# Side-chain replacements in a nanobody against a Paenibacillus LysR-family protein

The target was a helix-turn-helix regulatory protein of the LysR family, from an unclassified Paenibacillus. The sequence used may represent a single domain.

Target sequence: MDKDQLDAFLSVCNVRNFTRAAEYLHISQSAVTARITSLEQSIGKPLFQRDNRNVILTKAVIQFLPYTGNRLFC

Starting nanobody (VHH): EVQLVESGGGLVQTGGSLRLSCTASGSGASYILAGWYRQVPGTQYELVAGIFSDGSTYYEDSVKGRFTISRDNAKNTLYLQMNSLKPEDTGMYYCAGLFSGRNRVSWGQGTQVTVSS

Backbone model:
């Protein structure tokens, strides 16, 4: 996972909104979406779901936490 | 920077109980999600239980019905109540969390749980 993917992931987790995450990161919404999609493809699981225009964090997010830091699997 | 400190581990007999605590210190940022993870020597980390800021919880199948995750927001403390412990539950237990406004996951140093037969 690269830094751009991690930043997009953490920003969406924080604000639960792709548009606001894009504003926060000073990039386009399509760039946020592309980074999240690329990350989800690399881990083989969706991290976010949309439900009635809400962004829901999946349980894969909490399983994925070990892979976001420097400590794990070293 | 959020610092996490685990406590409450120890040696316990099969069928016993332990309560793990994880206290967050630093700026009073609220959590987005937090959880307990364990590592048995020679294995990868396993998610044990997690809790999201909306109160929803997740449990690994092997601990459902025996373990309960909870949080005391007034004390900034995450708990794991472990009942009906088995030797297979032996391992180093870590808490971890993602906190609002942070760009990294916070981890504790771990607390050892040993369940004897």
């Amino acid at each position: 996972m690269d830094k751009d993917q991690l930043d997009a992931f953490l920003s969406v987790c924080n604000v639960r909104n792709f548009t606001r995450a894009a504003e926060y990161l000073h990039i386009s919404q399509s760039a946020v979406t592309a980074r999240i999609t690329s990350l989800e493809q690399s881990i083989g699981k969706p991290l976010f779901q949309r439900d009635n225009r809400n962004v829901i964090l999946t349980k894969a997010v909490i399983q994925f936490l070990p892979y976001t830091g420097n400590r794990l699997f070293c | 920077e959020v610092q996490l400190v685990e406590s409450g581990g120890g040696l316990v007999q099969t069928g016993g109980s332990l309560r793990l605590s994880c206290t967050a210190s630093g700026s009073g940022a609220s959590y987005i999600l937090a959880g307990w993870y364990r590592q048995v020597p020679g294995t990868q980390y396993e998610l044990v239980a997690g809790i999201f800021s909306d109160g929803s919880t997740y449990y690994e199948d092997s601990v459902k019905g025996r373990f309960t995750i909870s949080r005391d927001n007034a004390k900034n403390t995450l708990y794991l109540q472990m009942n009906s412990l088995k030797p297979e539950d032996t391992g180093m237990y870590y808490c971890a969390g993602l906190f609002s406004g942070r760009n990294r996951v916070s981890w504790g140093q771990g607390t050892q749980v040993t369940v004897s037969s």

The site spanned two helical stretches of the target, around L10 to N14 and K59 to P66, along with strand residue L57 and nearby loops. The nanobody met it with all three CDRs and several framework residues. Numbering is sequential along each chain and follows no antibody scheme. All structures and outcomes here were computed, so they are plausible predictions that no experiment has checked.

## S53Q/S100L

Binder S53 in CDR2 grazed target R16, and S100 in CDR3 grazed target N14. The variant was predicted to bind about as well as the starting design. Q53 formed a hydrogen bond to R16 while L100 stayed peripheral, but the new bond brought no evident gain, and neither replacement was kept.

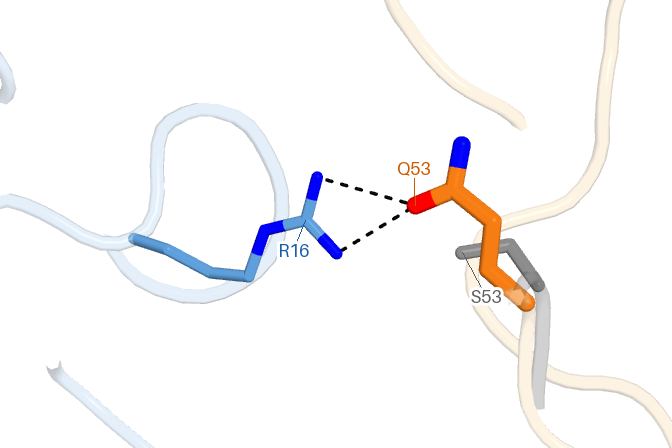
S53Q near target R16, with the old side chain in gray, the new one in orange and target residues in blue. These views use one predicted model apiece and draw its polar contacts as dashes; a bond that most other predictions lack is treated as absent in the text.

## F52S/V105T

F52 in CDR2 rested against target L57 and I62, and V105 in CDR3 against target L65. Replacing both moved predicted binding neither way. S52 only brushed target R16, whereas T105 stayed against L65 and hydrogen-bonded to its backbone and to target T68. Binder L33 also reached target C13 and L57, so gains may have offset the lost ring. The pair was dropped.

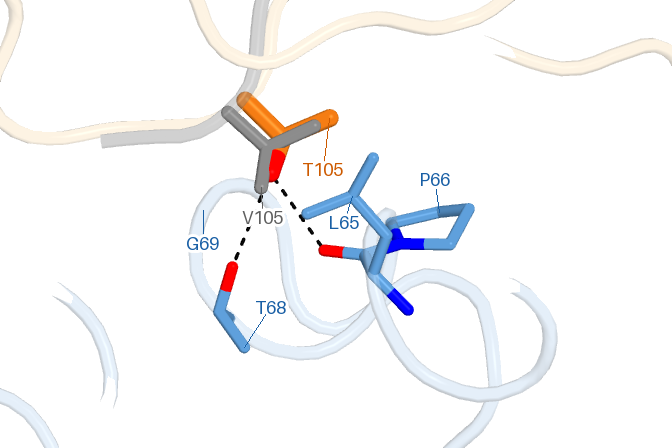
V105T with target L65, P66, T68 and G69.

## L33A/Y58D

L33 in CDR1 lay against target L65, and Y58 in CDR2 against target K59. In the model, this variant was equivalent to the best design so far. A33 kept only slight contact with target I62 and L65, D58 still met K59, and binder W107 picked up target F73. Both smaller side chains seemed tolerable, but the pair was set aside.

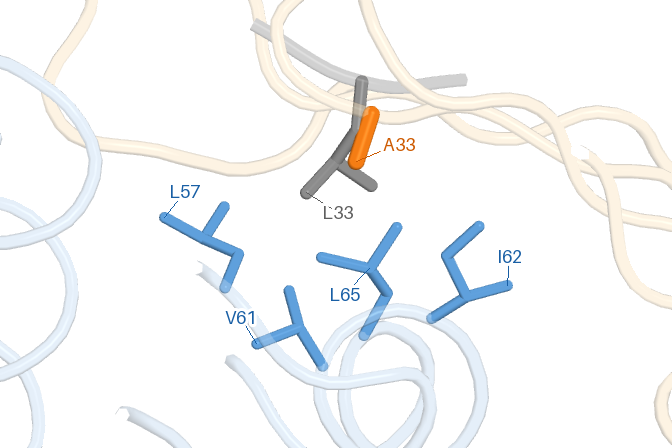
L33A with target L57, V61, I62 and L65.

## Y58A/S100R

This step replaced Y58, beside target K59, and S100, at the edge of target N14. The prediction was a neutral change, and it was not adopted. Even alanine maintained contact with K59, suggesting that the ring was dispensable. R100 brought a positive charge close to target R16, with no net cost apparent.

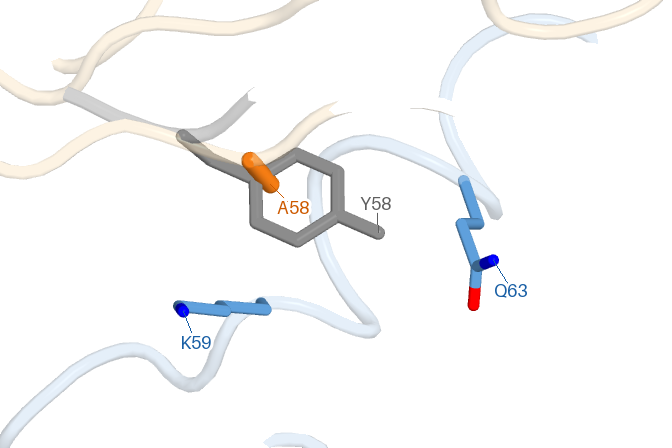
Y58A with target K59 and Q63.

## I32F/Y58F

I32 in CDR1 sat against target C13 and N14, and Y58 against target K59. The variant was computed to be a worse binder and was discarded. The model could not place it reliably, leaving no contacts to interpret. A ring crowding position 32 is a plausible cause, though neither replacement was tested alone.

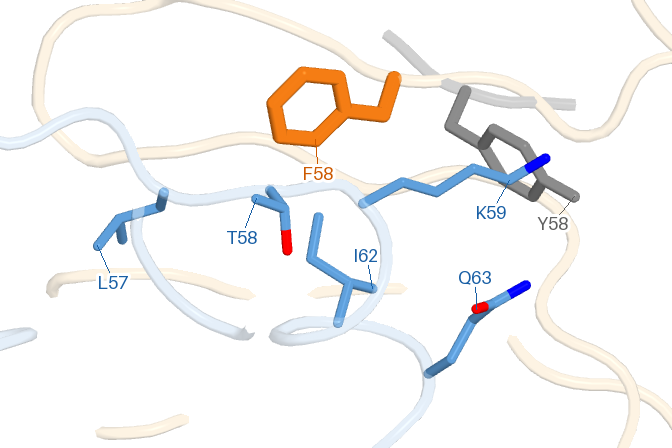
Y58F with target L57, T58, K59, I62 and Q63.

## G50I/N103S

G50 in CDR2 lightly touched target I62, as N103 in CDR3 did target L10. With these replacements, the predicted interaction was strongly disfavoured, and both were rejected. No dependable binding arrangement emerged. Isoleucine may have needed room that glycine had left free, although N103S could also have contributed.

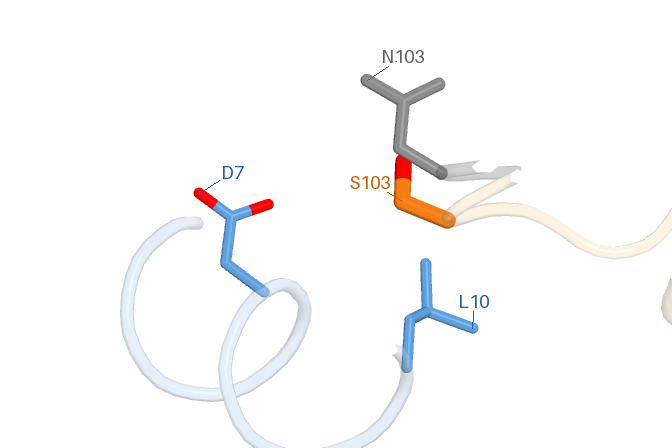
N103S laid onto the earlier design's pose, with target D7 and L10.

## L33Y

Here L33, which leaned on target L65, was replaced alone. The variant was predicted to bind more weakly than the best design so far and was not kept. Its position on the target was uncertain. Since alanine had been tolerated in a pair, tyrosine was probably too bulky or too polar for this hydrophobic spot.

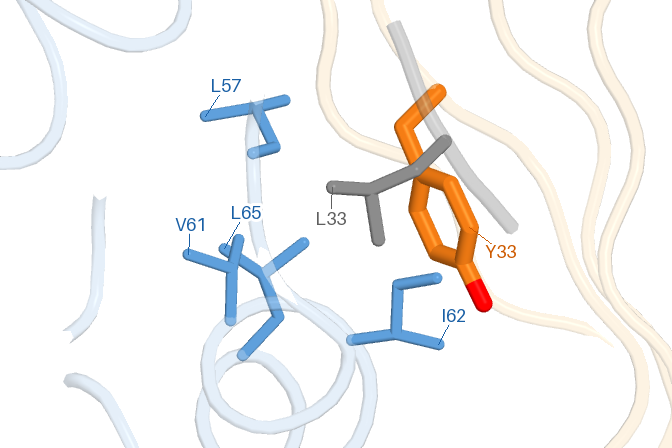
L33Y with target L57, V61, I62 and L65.

## Y58Q

Y58, the neighbour of target K59, became glutamine. Modelled binding stayed essentially where it was. Q58 preserved the contact, again suggesting that K59 needed no aromatic partner. The starting sequence remained the best design so far.

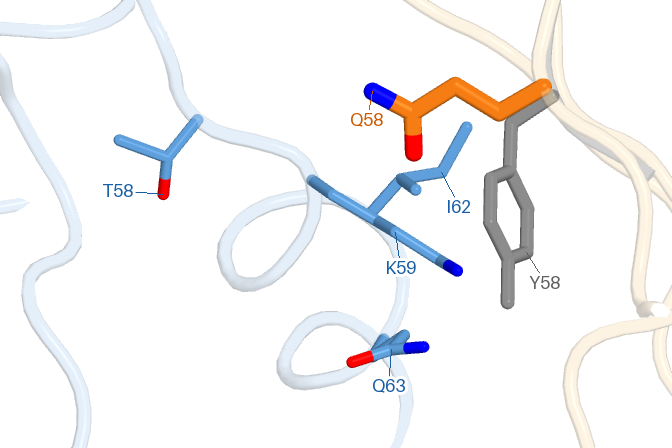
Y58Q with target T58, K59, I62 and Q63.

## S100T/R102M

S100 and R102, both in CDR3, made glancing contact with target N14. The variant and the best design so far came out equivalent in the prediction, so nothing was carried forward. T100 remained marginal, and M102 hydrogen-bonded to N14 through its backbone, a bond that does not call for any particular side chain.

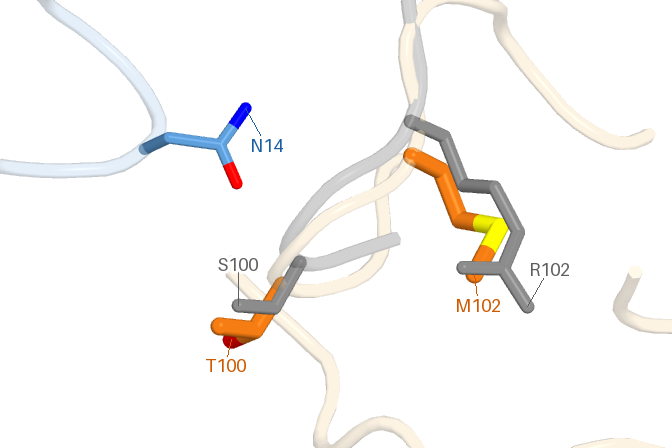
S100T/R102M with target N14.

## S56R/Y58D

S56 in CDR2 had no lasting contact with the target, while Y58 lay along target K59. This pair was predicted to be an improvement and became the best design so far. R56 hydrogen-bonded to the backbone of target L57, D58 stayed against K59, and binder F52 gained contact with K59 too. Arginine's reach probably helped, and aspartate may suit the nearby lysine, but the step did not separate their effects.

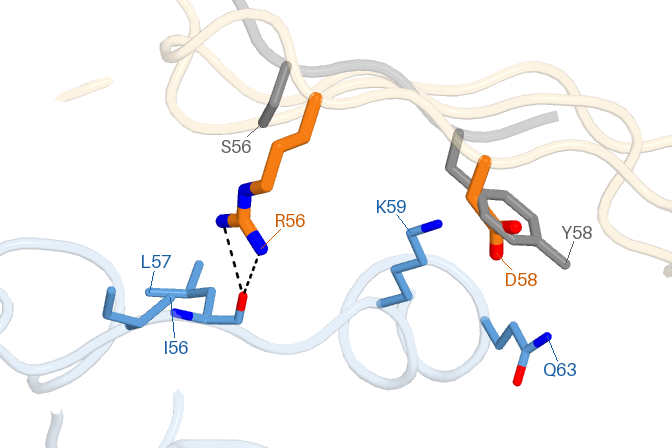
S56R/Y58D with target I56, L57, K59 and Q63.

## A34M/S53D

In the updated design, neither A34 in CDR1 nor S53 touched the target consistently. Replacing them gave a predicted gain, and both were carried forward. D53 formed a salt bridge with target R16, while M34 made no regular target contact and a backbone hydrogen bond from binder G108 to target R71 disappeared. Charge pairing is the likelier explanation, since neutral Q53 had reached R16 without evident benefit, but an indirect effect of M34 remains possible.

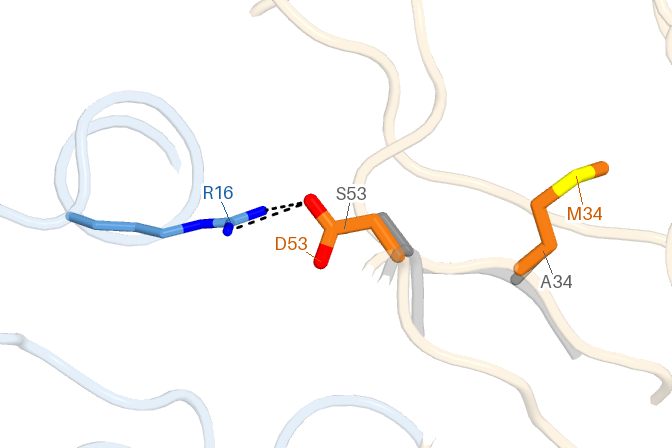
A34M/S53D with target R16.

## R56I/D58Q

R56 was hydrogen-bonded to the backbone of target L57, and D58 adjoined target K59. Predicted binding was less favourable with this pair, which was discarded. The new isoleucine made no stable contact, Q58 still met K59, and binder F52 lost its hold on K59. Glutamine at 58 had been harmless earlier, which points toward the missing arginine without proving it.

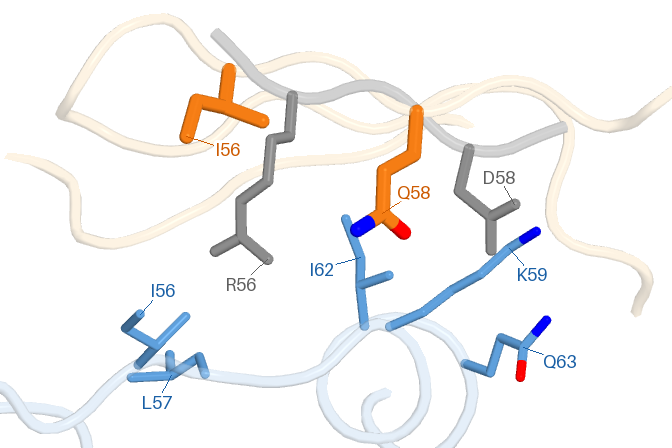
R56I/D58Q with target I56, L57, K59, I62 and Q63.

## R102Q

By this step, R102 was hydrogen-bonding to target N14 through its backbone. The glutamine variant was expected to bind about the same as the best design so far and was not retained. Q102 made the same bond, consistent with the side chain mattering little here.

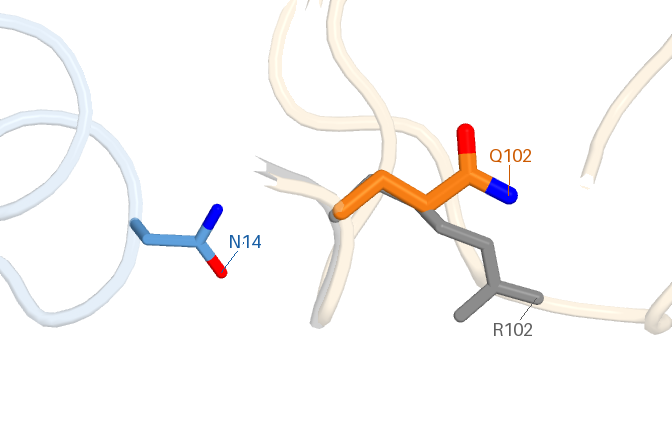
R102Q with target N14.

## F52L/S100P

F52 covered target L57, K59 and I62, and S100 skimmed target N14. These replacements left computed binding about level and were not taken up. L52 held only I62, and P100 stayed marginal. New contacts may have compensated: binder L33 reached target V61, and the backbone of binder T57 hydrogen-bonded to K59.

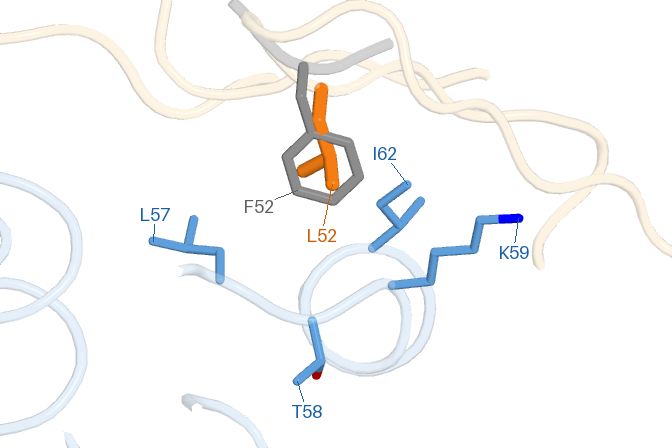
F52L with target L57, T58, K59 and I62.

## M34E/R56K

M34 had no settled target contact, whereas R56 bonded to the backbone of target L57. The variant was modelled as weaker than the best design so far and was dropped. E34 grazed target I62, and K56 merely brushed target I56. New contacts from binder Y94 to target F73 and binder V105 to target N70 did not make up the difference. Lysine evidently failed to reproduce arginine's bond, though a charge near hydrophobic I62 may also have hurt.

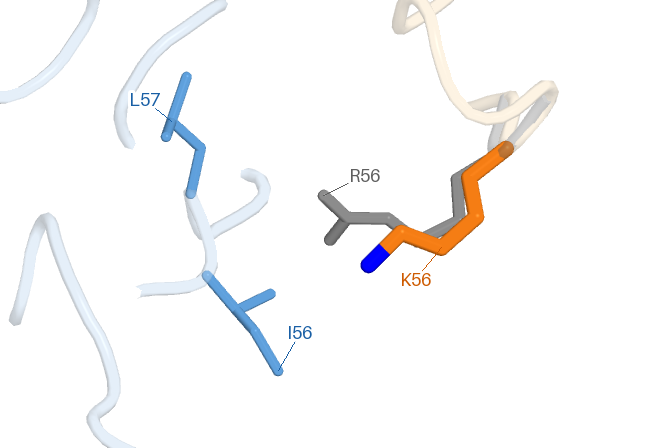
R56K with target I56 and L57.

## L98I

L98 in CDR3 nestled against target L10 and C13. Isoleucine was predicted to be the better residue, and the variant became the best design so far. I98 contacted target F9, L10 and L65, and binder L33 gained target V61. With size unchanged, branching nearer the backbone probably fitted the hydrophobic surface between the two helices more closely.

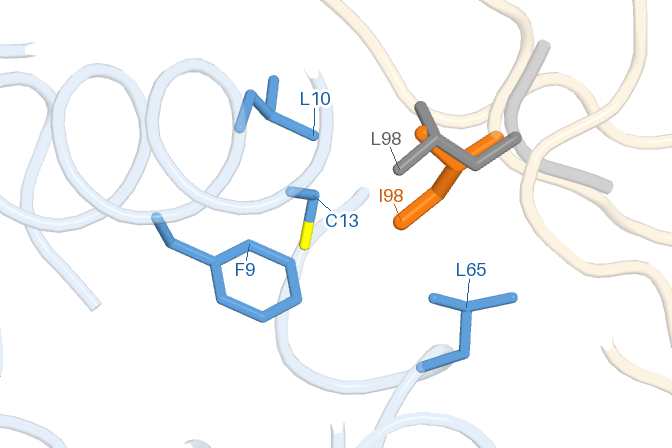
L98I with target F9, L10, C13 and L65.

## G50W

G50 made only faint contact with target I62. Tryptophan here was computed to give a far worse binder and was rejected. W50 pressed against target K59 and I62, but framework residues Y37 and L47 lost target L65 and Q63, respectively. The large ring probably propped the surfaces apart, in keeping with the earlier variant carrying G50I.

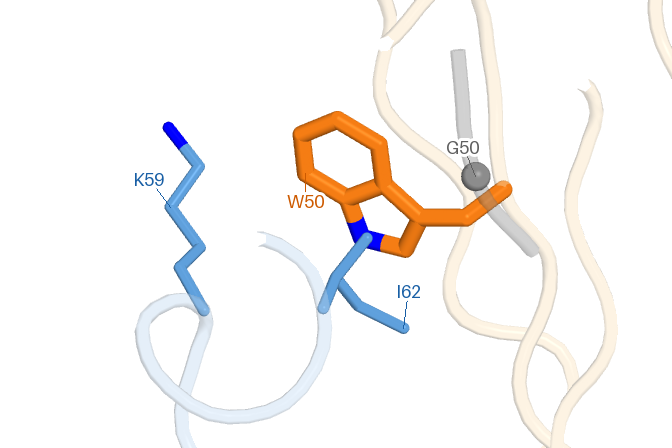
G50W with target K59 and I62.

## F52H

F52 lay across target L57, K59 and I62. With histidine, the modelled interaction was disfavoured, so phenylalanine stayed. H52 only skirted target L57 and T58. A polar ring may suit this patch poorly, but lost packing is an incomplete explanation, because serine and leucine had been tolerated alongside other replacements.

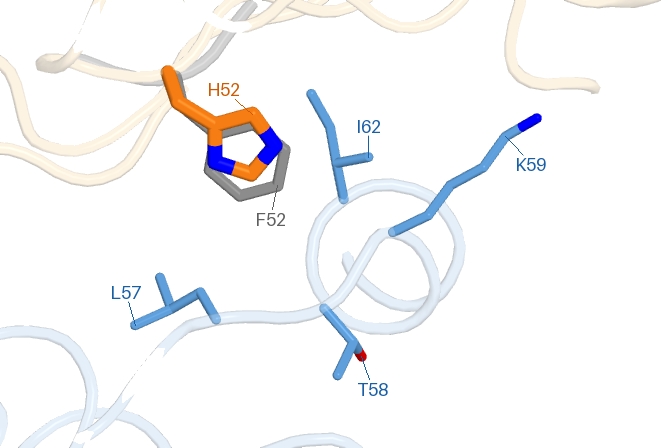
F52H with target L57, T58, K59 and I62.

## The resulting design

The best design overall carried A34M/S53D/S56R/Y58D/L98I. It was predicted to bind far better than the start, with moderate confidence in the modelled interface.

Final sequence: EVQLVESGGGLVQTGGSLRLSCTASGSGASYILMGWYRQVPGTQYELVAGIFDDGRTDYEDSVKGRFTISRDNAKNTLYLQMNSLKPEDTGMYYCAGIFSGRNRVSWGQGTQVTVSS

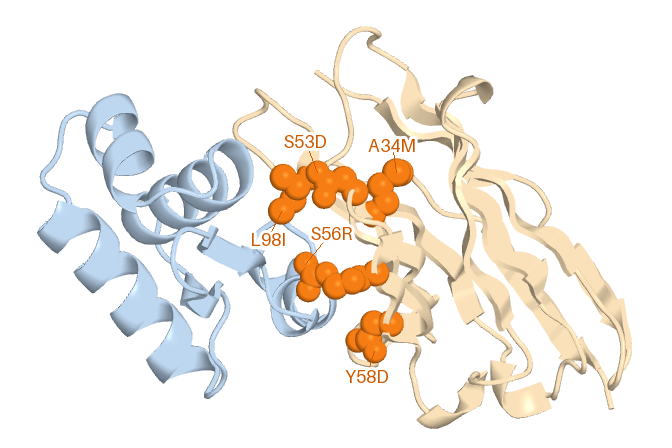
The final complex, with the target in pale blue, the binder in pale orange and side chains that differ from the start as orange spheres.

## What this target wants from a binder

The predictions favoured a closely fitted hydrophobic centre. Binder I98 met target F9, L10 and L65, while binder L33 and F52 shared target I62. Framework residues Y37, Y45, L47 and W107, never varied, covered the target from I62 to R71, with Y37 hydrogen-bonding to the I62 backbone.

Around that centre, the model preferred aspartate at binder position 53, facing target R16, and arginine at 56, reaching the target L57 backbone. Both arrived with a second replacement, so their individual credit is inferred. Binder positions 58, 100 and 102 accepted varied side chains, and binder G101 held target N14 through its backbone.

The predictions argued against bulk at binder position 50, where glycine was best, and against tyrosine at 33 and histidine at 52. Less certainly, they also discouraged phenylalanine at 32, glutamate at 34 and giving up the arginine at 56.